# Mutating a minibinder against a DUF1259 domain-containing protein

The target, a DUF1259 domain-containing protein from Planococcaceae: METLTANAAEKVKSYLDAEVEIAAGQTVVKKSREMKIFREQQCFTCIIEHDISFEKVNADGTALNRAEIFLLPEEYPSFLFAWNDFHISLPTDYRQWQQVNPHIVSVCMESVEAPEDFAARLAAAFNALEA

The starting binder, 71 residues long: EERARRERRTMEIFAELIERFKNGDISEEEVKRLLQENIDLFAEYVGDQNDDIVILLRFMAEYVRKVRFVQ

In silico complex, binder last:
């Protein structure tokens, strides 16, 4: 099974408050953010799409879950804390890496676990960024 | 003044190239090449490959499918 069941996709959509689509044999979440980069005399603004996908769904309901999340440097600590503080344990195959520069952080995460658990953890992390 | 004007011009060209890619006018390979050329010109002007704008733009040039600019 290449893509999520309707029930799992509905939960993912609900948790992340975002549309879910099938693309290239994957289930993909359509979630983006505005990035403002402040310079002394100007500010430029862009929209950047997060990369959130689920594929290779197993009979036991687990999937290969992947995300690349774009954050402001000041958002990174709160996001990651909430991600790690979530009540469901990260699986032993979980991998995380990041790229950091003065204006943007890219956090990449990969796990084999229930897609709804991955989505719920991700939602908690995003909710930590709300004032 | 001159730095800010050059920054703005560099950003304008960057945004235009992204738009051309999104419209299907140029390929991903071509847009990435053109973006790097534009960044290279700015980096040469400032004389610093570690400049904040240079680093940011090179980062964003790797994500042409995910980025668009608000005008």
């Amino acid at each position: 099974m290449e893509t999520l069941t309707a029930n799992a996709a509905e939960k993912v959509k609900s948790y992340l408050d975002a549309e879910v689509e099938i693309a290239a044999g994957q289930t993909v979440v359509k979630k983006s953010r505005e990035m403002k980069i402040f310079r002394e005399q100007q500010c430029f603004t862009c929209i950047i799409e997060h990369d959130i996908s689920f594929e290779k769904v197993n009979a036991d309901g687990t999937a290969l879950n992947r995300a690349e999340i774009f954050l402001l440097p000041e958002e990174y600590p709160s996001f990651l804390f909430a991600w790690n503080d979530f009540h469901i344990s990260l699986p032993t195959d979980y991998r995380q890496w990041q790229q950091v520069n003065p204006h943007i952080v890219s956090v990449c995460m990969e796990s084999v676990e229930a897609p709804e658990d991955f989505a719920a953890r991700l939602a908690a992390a995003f909710n930590a960024l709300e004032a | 003044e001159e730095r800010a004007r050059r920054e703005r011009r560099t950003m304008e060209i960057f945004a235009e190239l992204i738009e051309r890619f999104k419209n299907g006018d140029i390929s991903e390979e071509e847009v990435k090449r053109l973006l790097q050329e534009n960044i290279d010109l700015f980096a040469e002007y400032v004389g610093d490959q570690n400049d904040d704008i240079v680093i940011l733009l090179r980062f964003m040039a790797e994500y042409v499918r995910k980025v668009r600019f608000v005008q």

The site was made mostly of target β-strands. The binder's C-terminal strand paired with one of them through backbone hydrogen bonds to target Thr45, Ile47 and Glu49. Binder helix 3 lay across a hydrophobic patch that included target Ile37, Cys46, Phe70 and Ile104, and reached the loop at Pro102 and His103. Binder helix 1 met the target around Arg39, Gln41 and Phe44.

All structures and effects on binding described here came from computational prediction, not from measurement at the bench. Each trial mutated the best design so far, the incumbent, and was judged against it.

## Trial 1: I55Q

Binder Ile55, in helix 3, rested against target Asn101. Exchanging it for polar glutamine was predicted to be harmless, and the incumbent stayed. Gln55 leaned on target Pro102 instead, which suggests that this edge of the site did not require a hydrophobic partner.

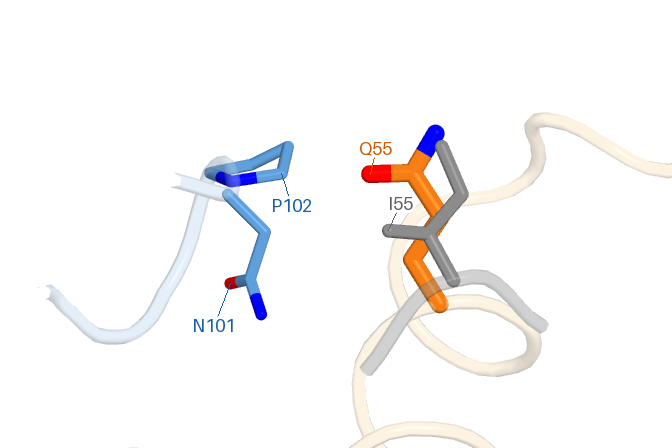
I55Q beside target Asn101 and Pro102, with the old side chain gray, the new one orange and target residues blue. Dashes in these pictures mark polar contacts in a single prediction; the text counts only contacts that most of the models share.

## Trial 2: I53K

Lysine replaced binder Ile53, a helix 3 residue lying against target Arg39. The mutation was predicted to be harmful and was dropped. Lys53 only grazed target Phe38 and Arg39, and the salt bridge from binder Glu7 to that arginine disappeared. Putting one positive charge beside another probably unsettled this corner.

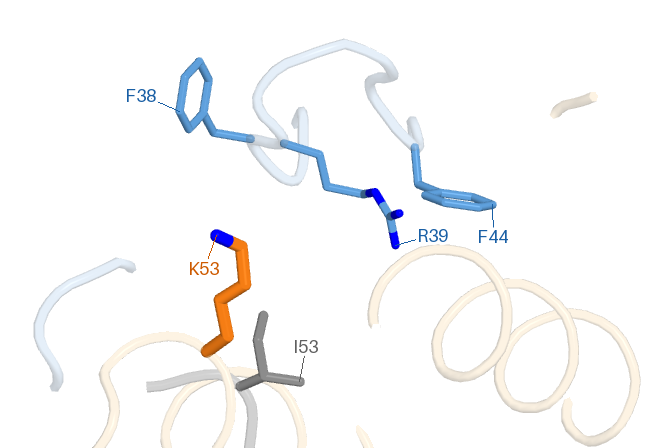
I53K with target Phe38, Arg39 and Phe44.

## Trial 3: D52I

Binder Asp52, in helix 3, touched target Pro102. Isoleucine in its place was predicted to be harmful, so the aspartate stayed. Ile52 left the proline and made only glancing contact with target Ile37 and Arg39. The binder seems to have given up a useful polar group for little packing in return.

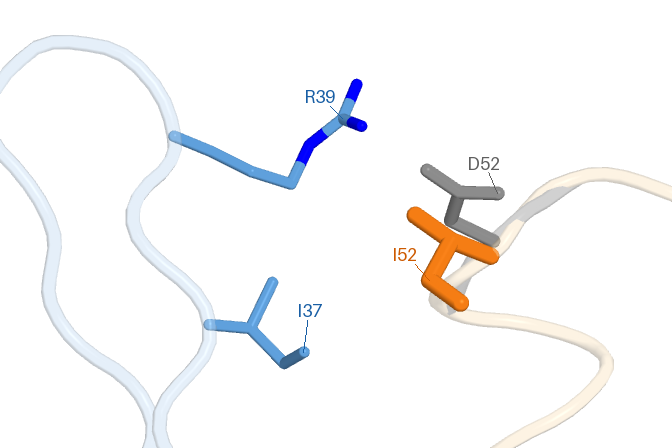
D52I with target Ile37 and Arg39, the old binder laid onto the new pose.

## Trial 4: I53F

Binder Ile53, still against target Arg39, became phenylalanine. This was predicted to be helpful, and the variant became the incumbent. Phe53 kept the arginine contact and also reached target Phe44, plausibly because a broad ring can lie against both a guanidinium group and another aromatic.

Elsewhere, binder Asp52 gained a salt bridge to target Arg39, and binder Met60 shifted from target Cys46 to Ile37 and Ile104.

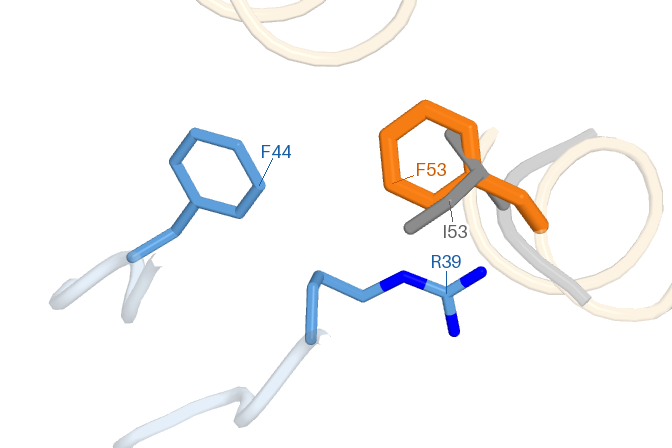
I53F with target Arg39 and Phe44.

## Trial 5: D52A

Binder Asp52 now paired with target Arg39 as well as touching Pro102. Trimming it to alanine was predicted to be harmful, and the change was discarded. Ala52 still met the proline but could not form the salt bridge, a likely part of the cost. Binder Phe59 also lost touch with target Gln99 and Ser106, and binder Met60 with target Ile37.

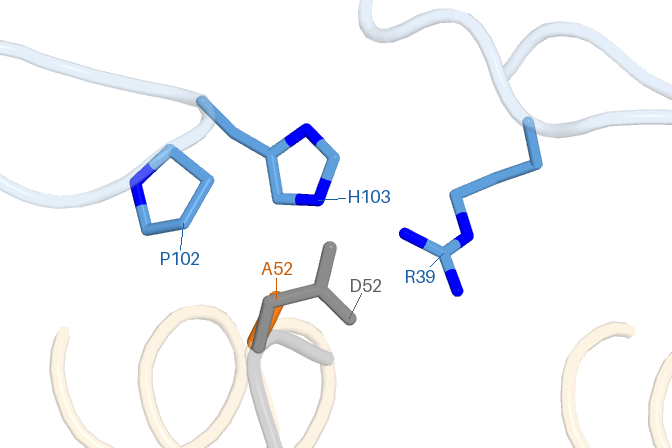
D52A with target Arg39, Pro102 and His103.

## Trial 6: R68I

On the binder strand, Arg68 lay against target Ile47 and shared a backbone hydrogen bond with it. Isoleucine here was predicted to be harmless, leaving the incumbent in place. Ile68 kept both interactions and reached target Glu49, while binder Phe69 and Gln71 added backbone bonds to the target strand. Helix 3 lost contacts with target Ile37, Gln99 and Ser106, so gains and losses may have cancelled.

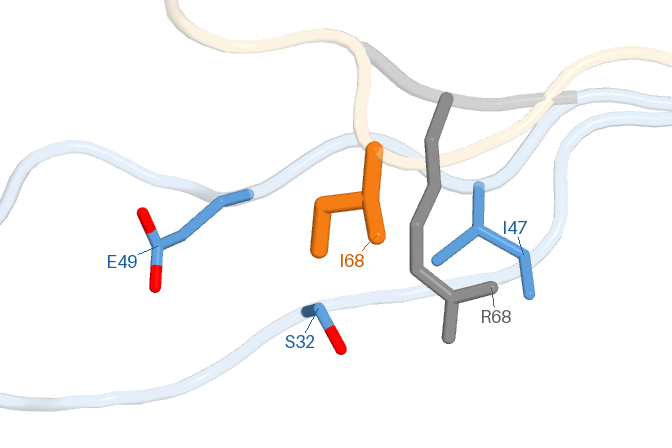
R68I with target Ser32, Ile47 and Glu49.

## Trial 7: F69L

Leucine replaced binder Phe69, the strand residue sitting on target Cys46. Predicted to be helpful, it joined I53F in the incumbent. Leu69 touched the same cysteine, while binder Phe59 moved from target Gln99 and Ser106 to Ile48, and binder Leu56 lost a contact with target Ile104. The smaller side chain may have let helix and strand settle more comfortably, though its own contacts did not explain the gain.

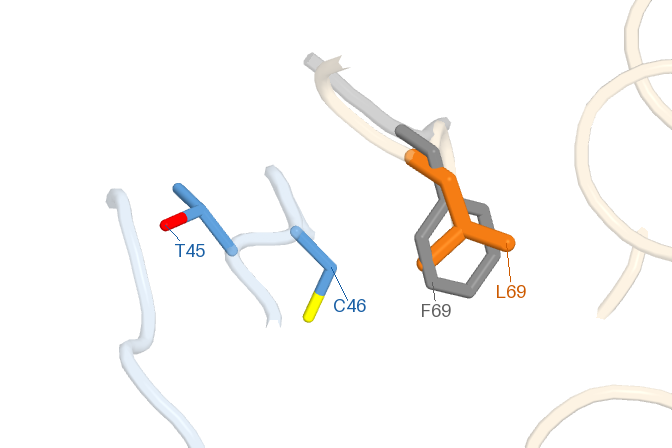
F69L with target Thr45 and Cys46.

## Trial 8: M60F

In this incumbent, binder Met60 of helix 3 had no consistent contact with the target. Phenylalanine there was predicted to be helpful and was carried forward with I53F and F69L. Phe60 reached target Cys46, and its rigid ring probably filled that hydrophobic space better than flexible methionine had.

Binder Glu7 also gained a hydrogen bond to target Gln42 and contact with Phe44, although binder Asp52 lost its salt bridge.

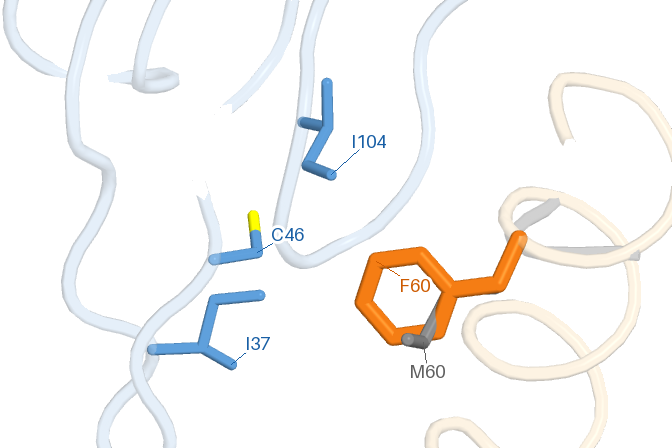
M60F with target Ile37, Cys46 and Ile104.

## Trial 9: A4E

Binder Ala4, in helix 1, touched target Gln41 and made a backbone hydrogen bond to Gln42. The switch to glutamate was predicted to be harmless but was not adopted. Glu4 kept the hydrogen bond, lost the Gln41 contact and came near the like charge of target Glu40, while binder Val67 slipped off target Ile48. Solvent may have softened the repulsion.

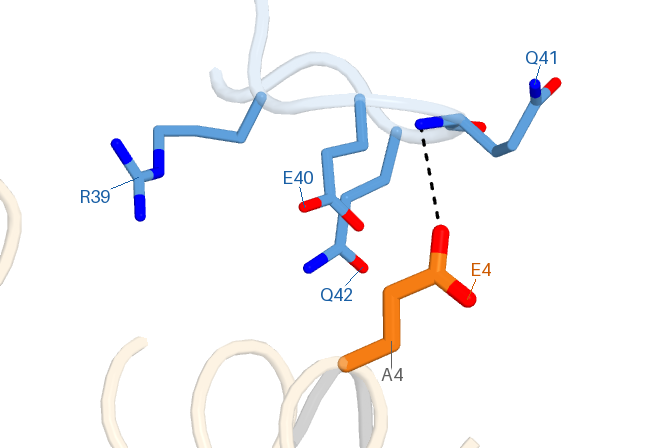
A4E with target Arg39, Glu40, Gln41 and Gln42.

## Trial 10: R68W

By now binder Arg68 held target Ile47 through the backbone alone. Tryptophan was predicted to be neutral, and the incumbent stood. Trp68 preserved the bond and laid its ring on that isoleucine, while binder Lys66 lost its packing against target Glu49. Extra bulk on this side of the strand apparently bought little.

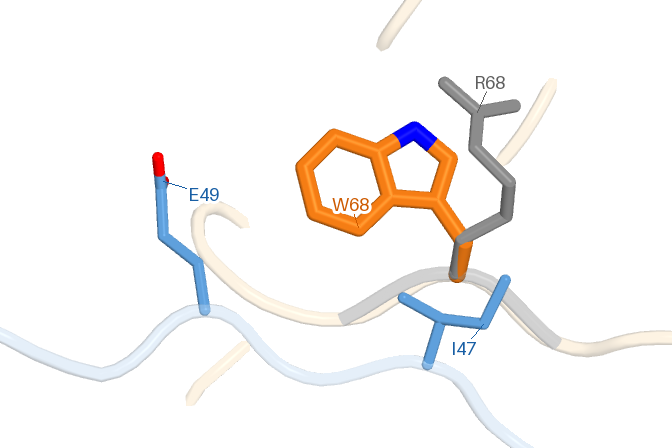
R68W with target Ile47 and Glu49.

## Trial 11: F53Y

This mutation added a hydroxyl to binder Phe53, which contacted target Arg39 and Phe44. It was predicted to be harmless, and phenylalanine was retained. Tyr53 had the same two partners, consistent with the ring being the useful feature.

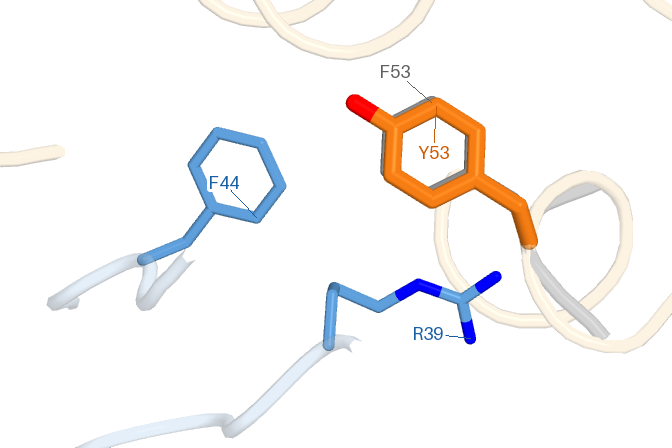
F53Y with target Arg39 and Phe44.

## Trial 12: R68K

Binder Arg68, backbone-bonded to target Ile47, was changed to lysine. The swap was predicted to make no real difference and was not kept. Lys68 made the same bond. With isoleucine, tryptophan and lysine all tolerated, this position seemed to contribute mainly its backbone.

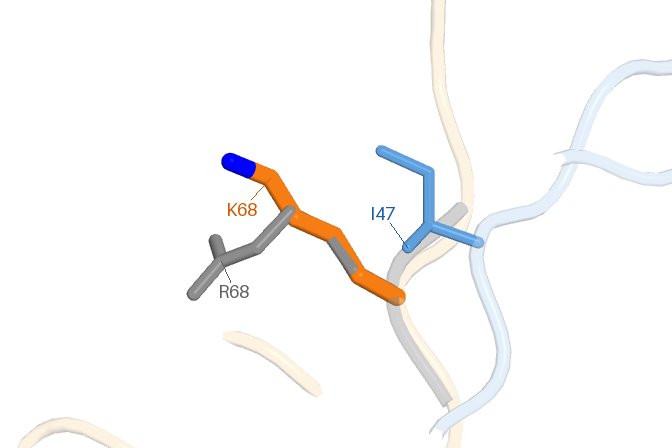
R68K with target Ile47.

## Trial 13: E62D

Binder Glu62, in helix 3, had no lasting partner on the target. Shortening it to aspartate was predicted to be harmless, and the incumbent was unchanged. Asp62 found no partner either, which probably explains the indifference, although binder Lys66 lost its packing against target Asp51.

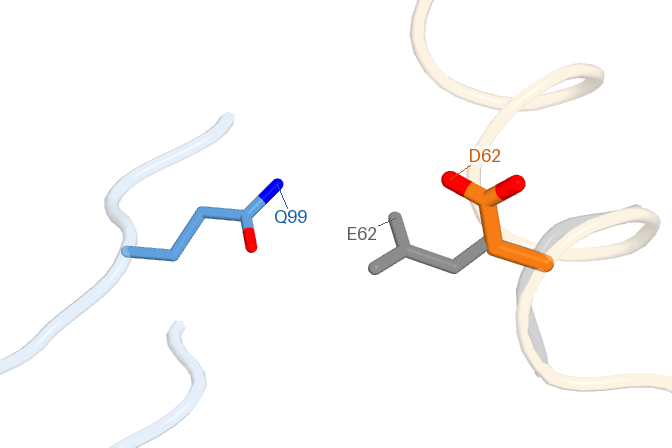
E62D with target Gln99.

## Trial 14: V70S

Serine replaced binder Val70, a strand residue that nestled against target Thr45 and Ile47 and shared a backbone hydrogen bond with the threonine. The mutation was predicted to be severely harmful and was rejected. The variant could not be placed reliably on the target, so its contacts were unknown. Valine is hydrophobic and favors strands, and serine may have weakened both the packing and the strand pairing.

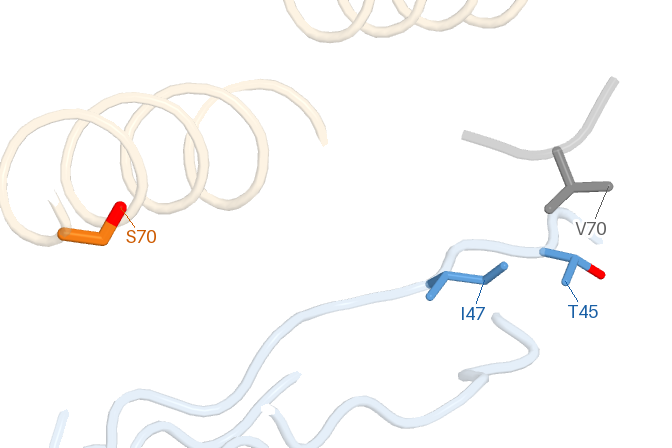
V70S with target Thr45 and Ile47, the variant laid onto the earlier design's pose.

## Trial 15: R3N

Binder Arg3, in helix 1, held its positive charge close to target Arg39. Uncharged asparagine was predicted to be harmless, without displacing the incumbent. Asn3 removed the close pair of like charges but made no stable contact, so that repulsion had probably cost little.

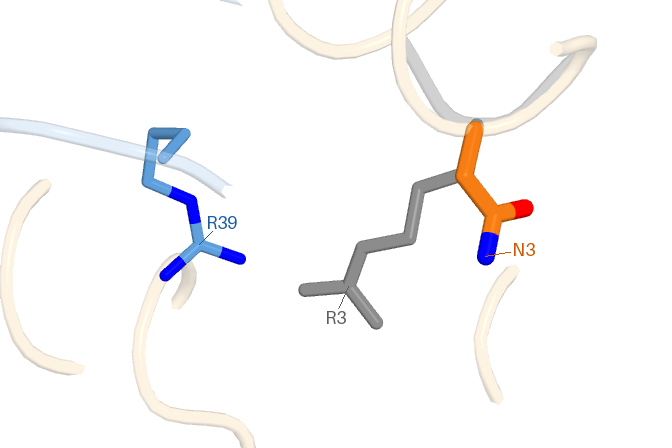
R3N with target Arg39.

## Trial 16: D52I

Isoleucine again replaced binder Asp52, which in this incumbent touched target Pro102 and had no salt bridge. It was predicted to be harmful here too and was dropped. Ile52 contacted target Arg39 and Pro102, but binder Phe53 lost the arginine and binder Val67 lost target Ile48.

Replacing Asp52 was thus unfavorable with or without a salt bridge to break. Its charge may have complemented target Arg39 at longer range, or helped to steady helix 3.

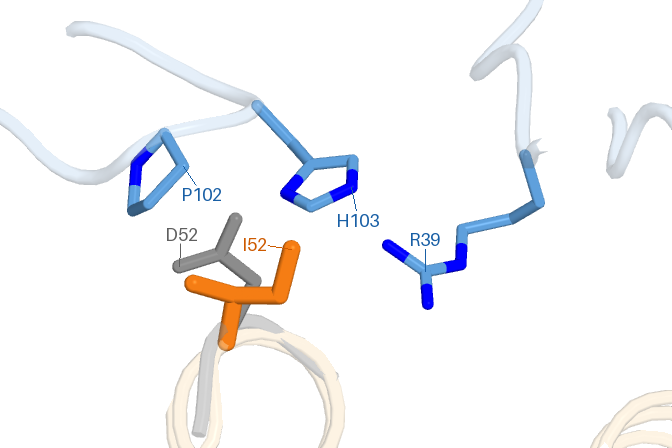
D52I with target Arg39, Pro102 and His103.

## The final design: I53F+F69L+M60F

The best design in the series carried I53F+F69L+M60F: EERARRERRTMEIFAELIERFKNGDISEEEVKRLLQENIDLFAEYVGDQNDDFVILLRFFAEYVRKVRLVQ

Together these mutations were predicted to be very helpful relative to the start, and the interface was modelled with confidence.

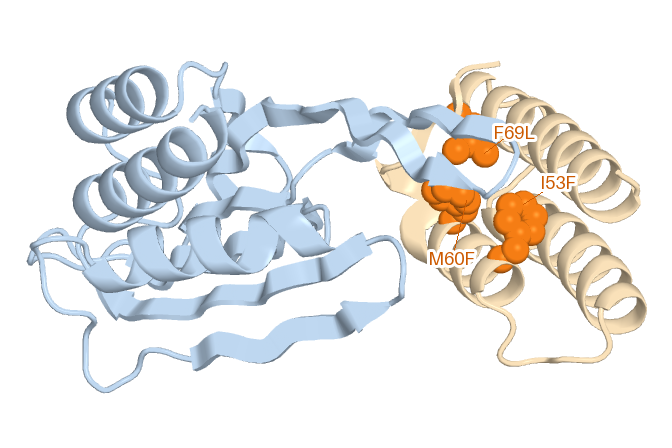
The whole final complex, with the target pale blue, the binder pale orange and side chains that differ from the start as orange spheres.

## What this target wants from a binder

The predictions favored a binder strand paired with target Thr45, Ile47 and Glu49, with hydrophobic, strand-forming valine at binder position 70. Around target Cys46, they preferred leucine to phenylalanine at binder position 69, and then phenylalanine to methionine at 60. Beside target Arg39 and Phe44, they favored an aromatic ring at binder position 53, either phenylalanine or tyrosine, with aspartate at 52.

Other binder residues carried the modelled interface but were never varied. Leu56, Phe59 and Val67 covered the hydrophobic patch, Met11 met target Phe44, Tyr63 hydrogen-bonded to target Glu68, and Glu7 and Lys66 formed salt bridges with target Arg39 and Asp51, respectively.

Binder positions 3, 4, 55, 62 and 68 tolerated the substitutions tried, without predicted gain. The predictions argued against a positive charge at 53, a nonpolar replacement for Asp52 and, most strongly, a small polar residue such as serine at 70.